Client: The target is a universal stress protein containing a UspA domain, from Alteromonadales: MSLKHILMPVDLAFNELVEREVSMALKLLDDDGVIDILFVDDTASHRRMAITAVSDRLTEKHSATELAVQAMFDAIIPKWNRGRCIIRHGAVSDEVVAQAKKSNADAIVMASAKPKFRSYLLGSNAAKIVRHAHCSVFVVR

The starting antibody Fv is: VH: QVQLVQSGAEVKKPGASVKVSCKAFGYTFTSYLIHWVRQAPGQGLEWVGWIDPEKGNTNYAQKFQGRVTMTRDTSISTAYMELSRLRSDDTAVYYCARYVKKYYDMDIWGQGTMVTVSS VL: DIQMTQSPSSVSASVGDRVTIACRASESIVKVLNWYQQRPGKAPQLLIYAASTLQSGVPSRFSGSGSGTDFTLTINSLQPEDFATYYCQQSFMYYTTFGGGTKLEIK

The predicted pose of the binder on its target:
């Protein structure tokens, strides 16, 4: 199986799991393969439609999120292997599975929940992604 | 058995051009980039650029843009670097090196070609 | 462009000593950092790639560490053949950048 296209769901949290994800993805890729990163912003389900959706603050938040995700992409993926920097809105596991199918990804590389940080963000999402993805899923601990 | 063999030393006057060759042995020439790196006497390593022998496309360090041309001949597994409008501070040893995309490194280096630019 | 800064620029040491050489990138390069050894009058040779992986044939007294911006090359129990100049190099971008080099001299 040739791994030419890996989808890597990311969190904006800056931690050592991101480096482990990237290291795994680069080991798995063919030498001309690419990595797409995917950030799923699920804050829309909690952020009320702030009437301020058209306000400077909301516009500022979207720009800040886009810049932060792009900055992460540029900081963690070697130029040679950069695919797309993708942002979606919705439930994390649903958007990851949908994007992997849409992009025809050969594999998903993702982190598990970070132990002792009380984050279960990727724990339950990882289980759902493994269950529903049509491609191989590599979970980095 | 895998090696890169470079052309011999050159002495040039300011304003001239020099063309250094780098012949590959023991591997598939078109599967690896060739980087060119120079070293002035007593100085550190300075990247000049690379060529993809398969596609022929190049990437040059900004300092050399407009003066350097990298080419190749895949029928004889040979890469070339030509540097024009030579100046005395172009005096250096010029190395070619095989670049391994999977590991992002230069694992095989040529023996170097001394280019001396003097009046 | 990503700048690579090595320190020290030179170091004097004796056979048997342990030496540490630092390399700092101006921007994160994750682990895409290589170390080269250059003996006097010779071409550079790849020593370590991916920050910490020894190239085939390199003695185990060499080790590399680091990630992001700060990297270290360590040589344990120096041997006479280790007196050389060492260069770090990034390949995170399409262009590459070498550090200024660290000359390791016999005391």
């Amino acid at each position: 199986m040739s791994l030419k296209h890996i989808l890597m769901p990311v969190d904006l949290a800056f931690n050592e799991l991101v480096e482990r994800e990237v290291s795994m993805a680069l080991k798995l890729l063919d030498d001309d393969g690419v990595i797409d990163i995917l950030f799923v912003d699920d804050t829309a389900s909690h952020r009320r439609m702030a009437i301020t959706a058209v306000s400077d603050r909301l516009t500022e938040k979207h720009s800040a999120t886009e810049l932060a995700v792009q900055a992460m992409f540029d900081a963690i993926i070697p130029k040679w292997n950069r695919g797309r920097c993708i942002i979606r809105h919705g439930a994390v596991s649903d958007e990851v599975v949908a994007q992997a199918k849409k992009s025809n990804a050969d594999a998903i590389v993702m982190a598990s929940a970070k132990p002792k940080f009380r984050s279960y963000l990727l724990g339950s999402n990882a289980a759902k992604i493994v269950r529903h993805a049509h491609c191989s899923v590599f979970v980095v601990r | 058995q895998v090696q890169l063999v470079q052309s011999g030393a050159e002495v040039k006057k300011p304003g001239a051009s020099v063309k250094v060759s780098c012949k590959a042995f023991g591997y598939t020439f078109t599967s690896y980039l060739i980087h060119w790196v120079r070293q002035a006497p007593g100085q550190g390593l300075e990247w000049v650029g690379w060529i993809d022998p398969e596609k022929g496309n190049t990437n040059y360090a900004q300092k050399f843009q407009g003066r350097v041309t990298m080419t190749r001949d895949t029928s004889i597994s040979t890469a070339y670097m030509e540097l024009s409008r030579l100046r005395s501070d172009d005096t250096a040893v010029y190395y070619c090196a095989r670049y391994v995309k999977k590991y992002y490194d230069m694992d095989i280096w040529g023996q170097g070609t001394m280019v001396t630019v003097s009046s | 462009d990503i700048q690579m800064t090595q320190s020290p620029s030179s170091v004097s040491a004796s056979v048997g000593d342990r030496v540490t050489i630092a390399c700092r990138a101006s921007e994160s390069i994750v682990k895409v950092l290589n170390w080269y050894q250059q003996r006097p009058g010779k071409a550079p040779q790849l020593l370590i790639y991916a920050a910490s992986t020894l190239q085939s044939g390199v003695p185990s007294r060499f080790s590399g560490s680091g990630s992001g911006t700060d990297f270290t090359l360590t040589i344990n129990s120096l041997q006479p053949e280790d007196f050389a100049t060492y260069y770090c190099q990034q390949s995170f971008m399409y262009y590459t950048t070498f550090g200024g080099g660290t000359k390791l001299e016999i005391k």

How does it sit?

Consultant: The structures are predictions, and every effect rests on a computed score of the interface, not a measurement. Numbering is sequential along each chain.

VH Leu33, Trp50, Tyr99 and Tyr104 gather around Trp80 in a target loop, together with VL Met93 and Tyr94. VL Phe92 lies along target Ala75 to Pro78. Further out, VH Lys102 hydrogen-bonds to the target backbone, and VL Ser67 to target Glu19.

Client: What happens with VH Tyr99→Phe/VL Phe92→Tyr?

Consultant: VH Tyr99 hydrogen-bonds to target Trp80, while VL Phe92 covers target Ala75 to Pro78 and pairs its backbone with that of Lys79. Computed binding goes down sharply, so the starting design remains the template. The variant has no reliable pose, and this pair alone cannot show which mutation is responsible.

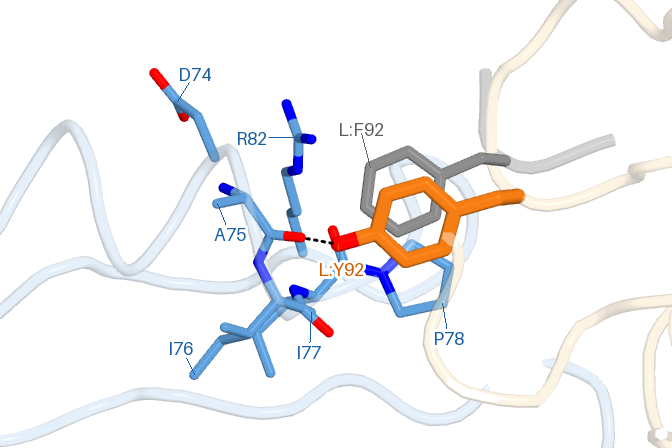
VL Phe92→Tyr beside target Asp74 to Pro78 and Arg82, with the old side chain gray, the new one orange and target residues blue. Only one of the repeated predictions is pictured each time, with dashes for its possible hydrogen bonds; some don't hold up in repeat predictions, and the text doesn't count them.

Client: And VL Val32→Phe/VL Tyr94→Trp?

Consultant: Val32 grazes target Pro78, and Tyr94 rests against target Lys79 and Trp80. The variant comes out far behind in the prediction and cannot be placed with confidence. Both side chains grow, so crowding is a possible cause.

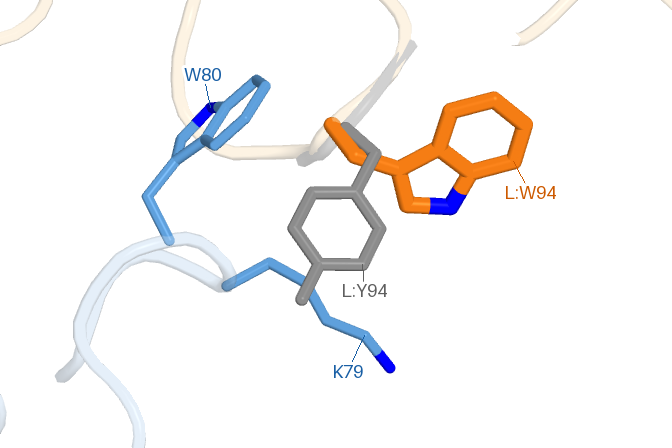
VL Tyr94→Trp laid onto the template's pose, near target Lys79 and Trp80.

Client: What about VL Lys31→Thr?

Consultant: This CDR-L1 lysine has no lasting contact with the target. The mutation is predicted to be beneficial and enters the template. Thr31 only brushes target Ser23, but VL Ser28 gains a hydrogen bond to target Glu19, VL Val30 meets target Val22, and VH Lys102 meets target Asp31. VH Tyr104 loses target Pro78. A shorter, uncharged side chain may let CDR-L1 settle against the helix.

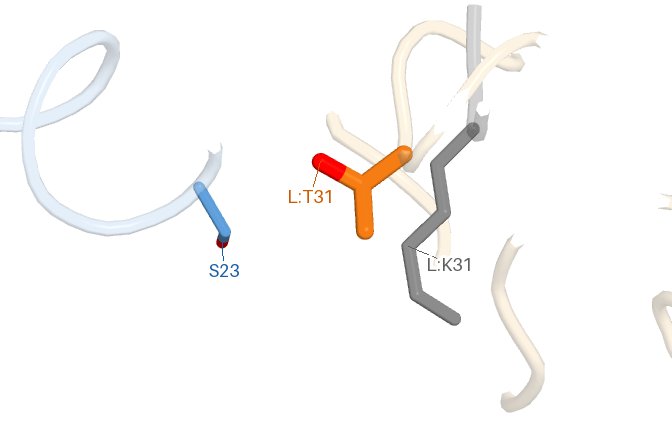
VL Lys31→Thr next to target Ser23.

Client: How does VH Lys102→Thr/VL Tyr94→Asn fare?

Consultant: VH Lys102 hydrogen-bonds to the backbone of target Lys27 and Leu29 and touches Asp31; VL Tyr94 lies against target Lys79 and Trp80. The variant is far inferior by the score, with no dependable pose. Threonine probably lacks lysine's reach and asparagine has no ring to pack with, so either could be to blame.

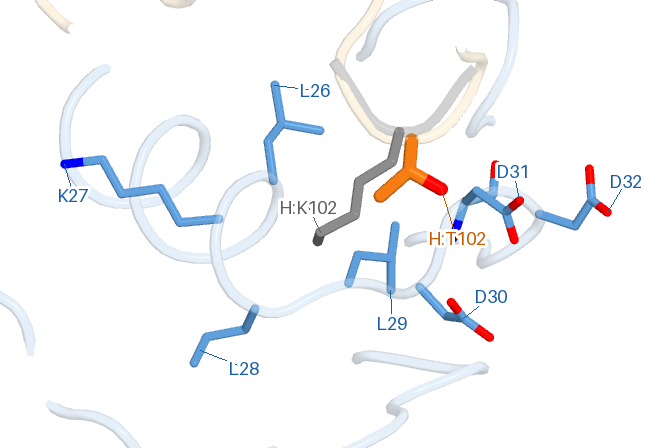
VH Lys102→Thr overlaid on the template's pose, with target Leu26 to Asp32.

Client: And VH Tyr99→Phe alone?

Consultant: In the current template, this CDR-H3 tyrosine leans on target Trp80. Computed binding goes up, and the mutation is kept. Phe99 holds the same contact, while VH Lys102 adds a hydrogen bond to the backbone of target Leu26 and VH Tyr104 regains target Pro78. The ring seems sufficient without its hydroxyl. That casts suspicion on VL Phe92→Tyr in the earlier pair, although the template differed.

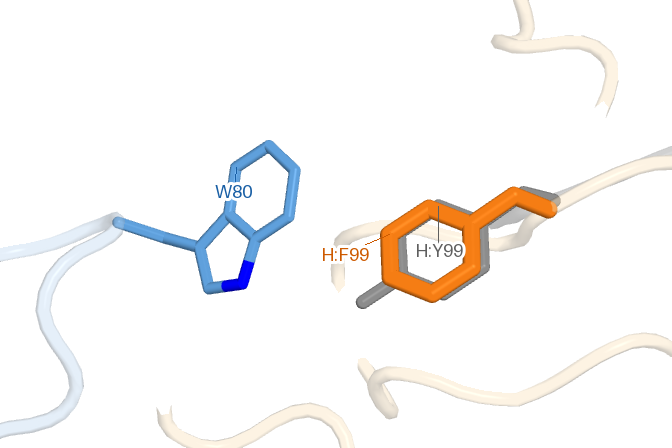
VH Tyr99→Phe beside target Trp80.

Client: What does VH Phe99→Asn/VL Tyr94→Phe do?

Consultant: Both existing rings touch target Trp80, and VL Tyr94 also touches target Lys79. This variant is predicted to bind much more weakly. VL Phe94 retains both contacts, but VH Asn99 has no stable partner. The hydrogen bond from the VL Ser91 backbone to target Trp80 disappears, as does VH Tyr104's contact with target Pro78, though VH Tyr103 picks up target Leu26 and Lys27. Losing the ring at VH 99 is a plausible cause, but neither mutation is isolated.

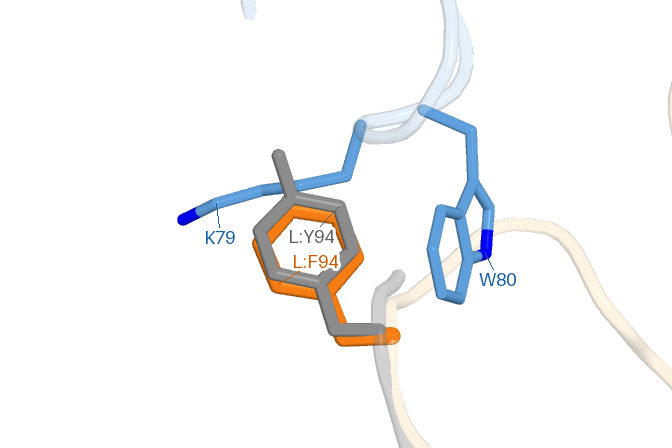
VL Tyr94→Phe with target Lys79 and Trp80.

Client: How about VH Tyr104→Lys/VL Val30→Phe?

Consultant: VH Tyr104 contacts target Pro78 and Trp80 and hydrogen-bonds to Asn81. VL Val30 sits against target Glu19, Val22 and Ile76. The pair comes out ahead in the prediction and becomes the template.

Both new residues keep those partners. VL Ser28 trades its hydrogen bond with target Glu19 for one to the Ala75 backbone, VL Val32 settles on target Pro78, and VH Lys102 releases target Leu26. Phenylalanine may fill the space between the helices better, while lysine can pack with its carbon chain and bond with its tip. Their separate contributions are unknown.

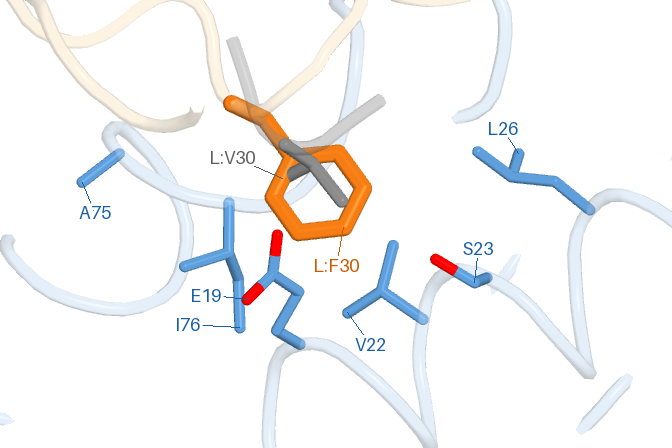
VL Val30→Phe among target Glu19, Val22, Ser23, Leu26, Ala75 and Ile76.

Client: And VH Lys102→Ser/VL Ser28→Asp?

Consultant: Both hydrogen-bond to the target backbone, the lysine at Lys27 and Leu29, the serine at Ala75. Computed binding drops steeply, and no trustworthy pose emerges. Serine is probably too short to replace lysine, and aspartate's side chain cannot donate a hydrogen bond to a backbone carbonyl. Either could matter.

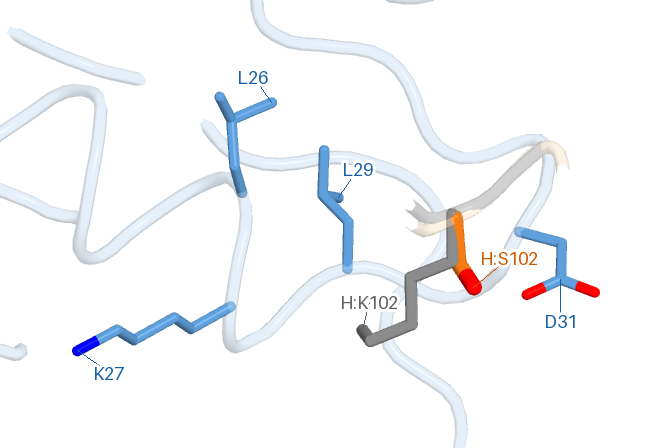
VH Lys102→Ser placed on the template's pose, near target Leu26, Lys27, Leu29 and Asp31.

Client: What of VH Lys101→Tyr?

Consultant: Lys101 lies against target Asp31. The mutation is predicted to be strongly deleterious, leaving the pose uncertain. Target Asp30, Asp31 and Asp32 form an acidic stretch, which likely suits a flexible, positive side chain better than a neutral ring.

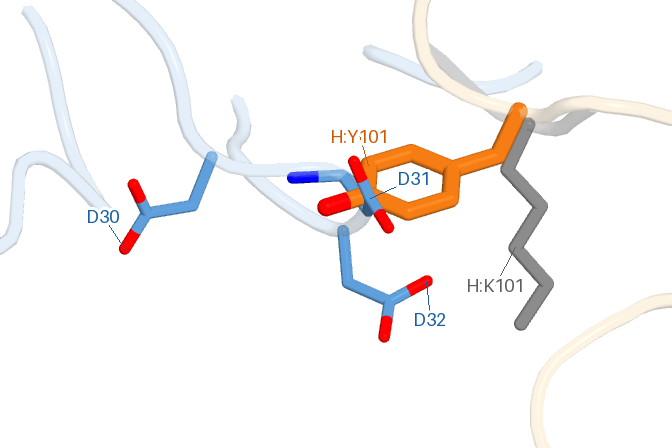
VH Lys101→Tyr superimposed on the template's pose, beside target Asp30 to Asp32.

Client: How does VL Thr31→Asn/VL Phe92→Trp compare?

Consultant: Thr31 has no consistent partner here, while Phe92 spans target Asp74 to Pro78. The variant is inferior by the score. Asn31 also stays clear of the target, and Trp92 keeps the backbone bond to target Lys79 and the packing, except on Asp74. VL Ser28 loses target Ala75, and VL Phe30 loses target Ile76. The larger ring may nudge CDR-L1 aside, though Asn31 could contribute.

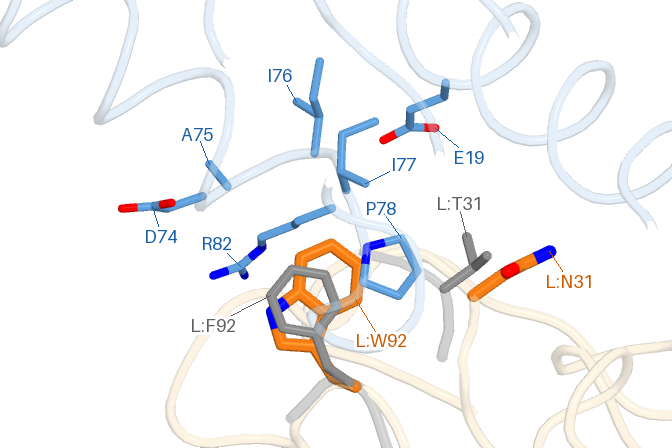
VL Thr31→Asn/VL Phe92→Trp with target Glu19, Asp74 to Pro78 and Arg82.

Client: And VL Tyr94→Gly?

Consultant: The tyrosine covers target Lys79 and Trp80. Without it, the design falls far behind in the prediction and has no convincing pose. Glycine removes the packing surface and may also loosen CDR-L3.

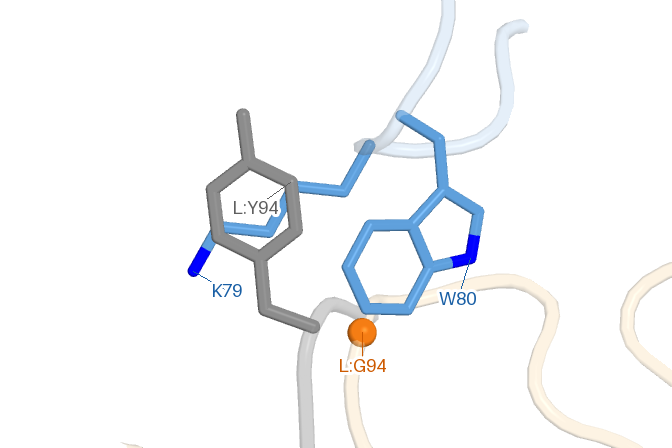
VL Tyr94→Gly near target Lys79 and Trp80.

Client: What happens with VH Leu33→Gln/VH Lys102→Tyr?

Consultant: Leu33 touches target Trp80, and Lys102 bonds to the backbone of target Lys27 and Leu29. The variant is predicted to bind far more weakly, and its placement is unresolved. Putting a polar amide beside the tryptophan, removing lysine's charged tip, or both could explain this.

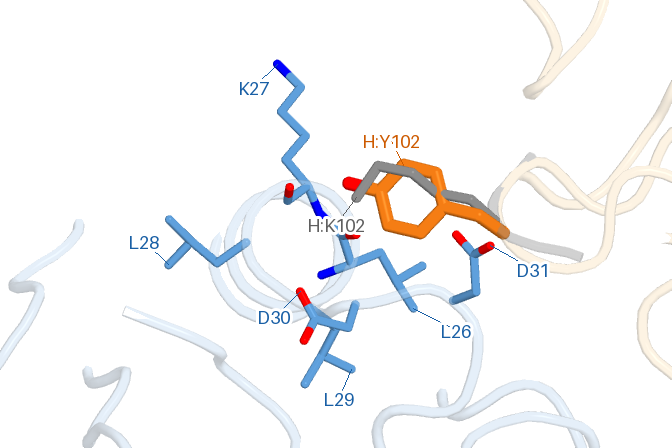
VH Lys102→Tyr laid over the template's pose, with target Leu26 to Asp31.

Client: What about VL Phe92→Arg?

Consultant: Phe92 rests along target Asp74 to Pro78, its backbone bonded to Lys79. Computed binding goes down a long way, with no clear pose. A charged side chain probably suits this largely nonpolar patch poorly.

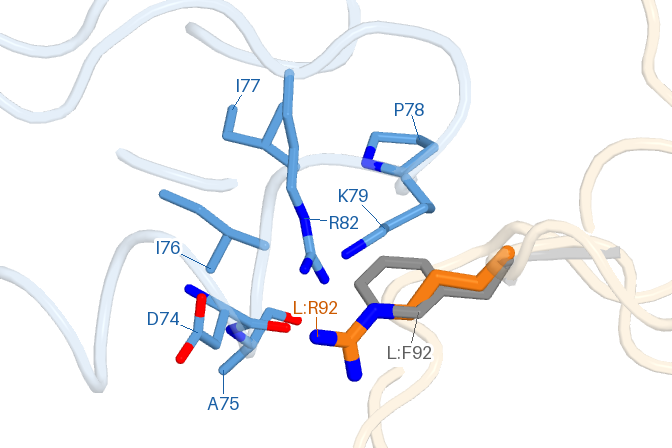
VL Phe92→Arg set on the template's pose, beside target Asp74 to Lys79 and Arg82.

Client: And VL Phe92→Leu?

Consultant: This replaces the same ring along target Asp74 to Pro78. The variant is far inferior by the score and also lacks a reliable pose. Hydrophobicity alone seems insufficient; the patch may need phenylalanine's broad, flat face.

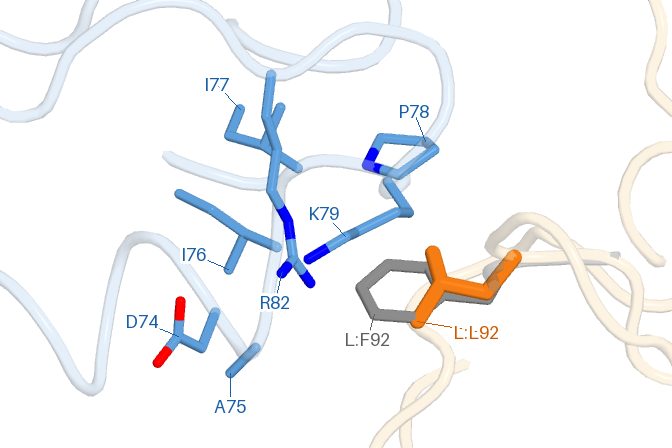
VL Phe92→Leu overlaid on the template's pose, near target Asp74 to Lys79 and Arg82.

Client: Which design is best overall?

Consultant: The one carrying VH Tyr99→Phe/VH Tyr104→Lys/VL Val30→Phe/VL Lys31→Thr. It is predicted to bind much more tightly than the start, with a confidently modelled interface. Its sequence is: VH: QVQLVQSGAEVKKPGASVKVSCKAFGYTFTSYLIHWVRQAPGQGLEWVGWIDPEKGNTNYAQKFQGRVTMTRDTSISTAYMELSRLRSDDTAVYYCARFVKKYKDMDIWGQGTMVTVSS VL: DIQMTQSPSSVSASVGDRVTIACRASESIFTVLNWYQQRPGKAPQLLIYAASTLQSGVPSRFSGSGSGTDFTLTINSLQPEDFATYYCQQSFMYYTTFGGGTKLEIK

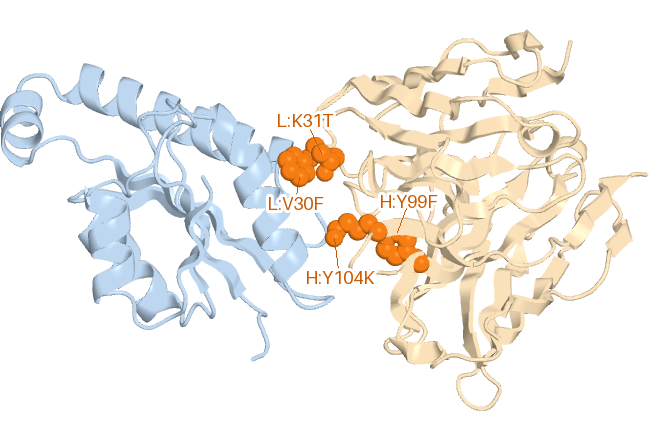
The whole final complex, with the target pale blue, the binder pale orange and side chains that differ from the start as orange spheres.

Client: So what does this target want from a binder?

Consultant: The predictions favor enclosing target Trp80 with nonpolar and aromatic side chains: VH Leu33, Trp50 and Phe99, and VL Tyr94. VH 104 should reach target Pro78, Trp80 and Asn81, as lysine does. Along target Asp74 to Pro78, they favor phenylalanine at VL 92, with a hydrophobic residue at VL 30 and threonine over lysine at VL 31. They also favor lysines at VH 101 and 102, facing the target's acidic loop and nearby backbone.

They argue against arginine or leucine at VL 92, glycine at VL 94 and tyrosine at VH 101. Larger rings at VL 92, polar amides around target Trp80 and replacements for VH Lys102 also look unfavorable, though that evidence comes only from paired mutations.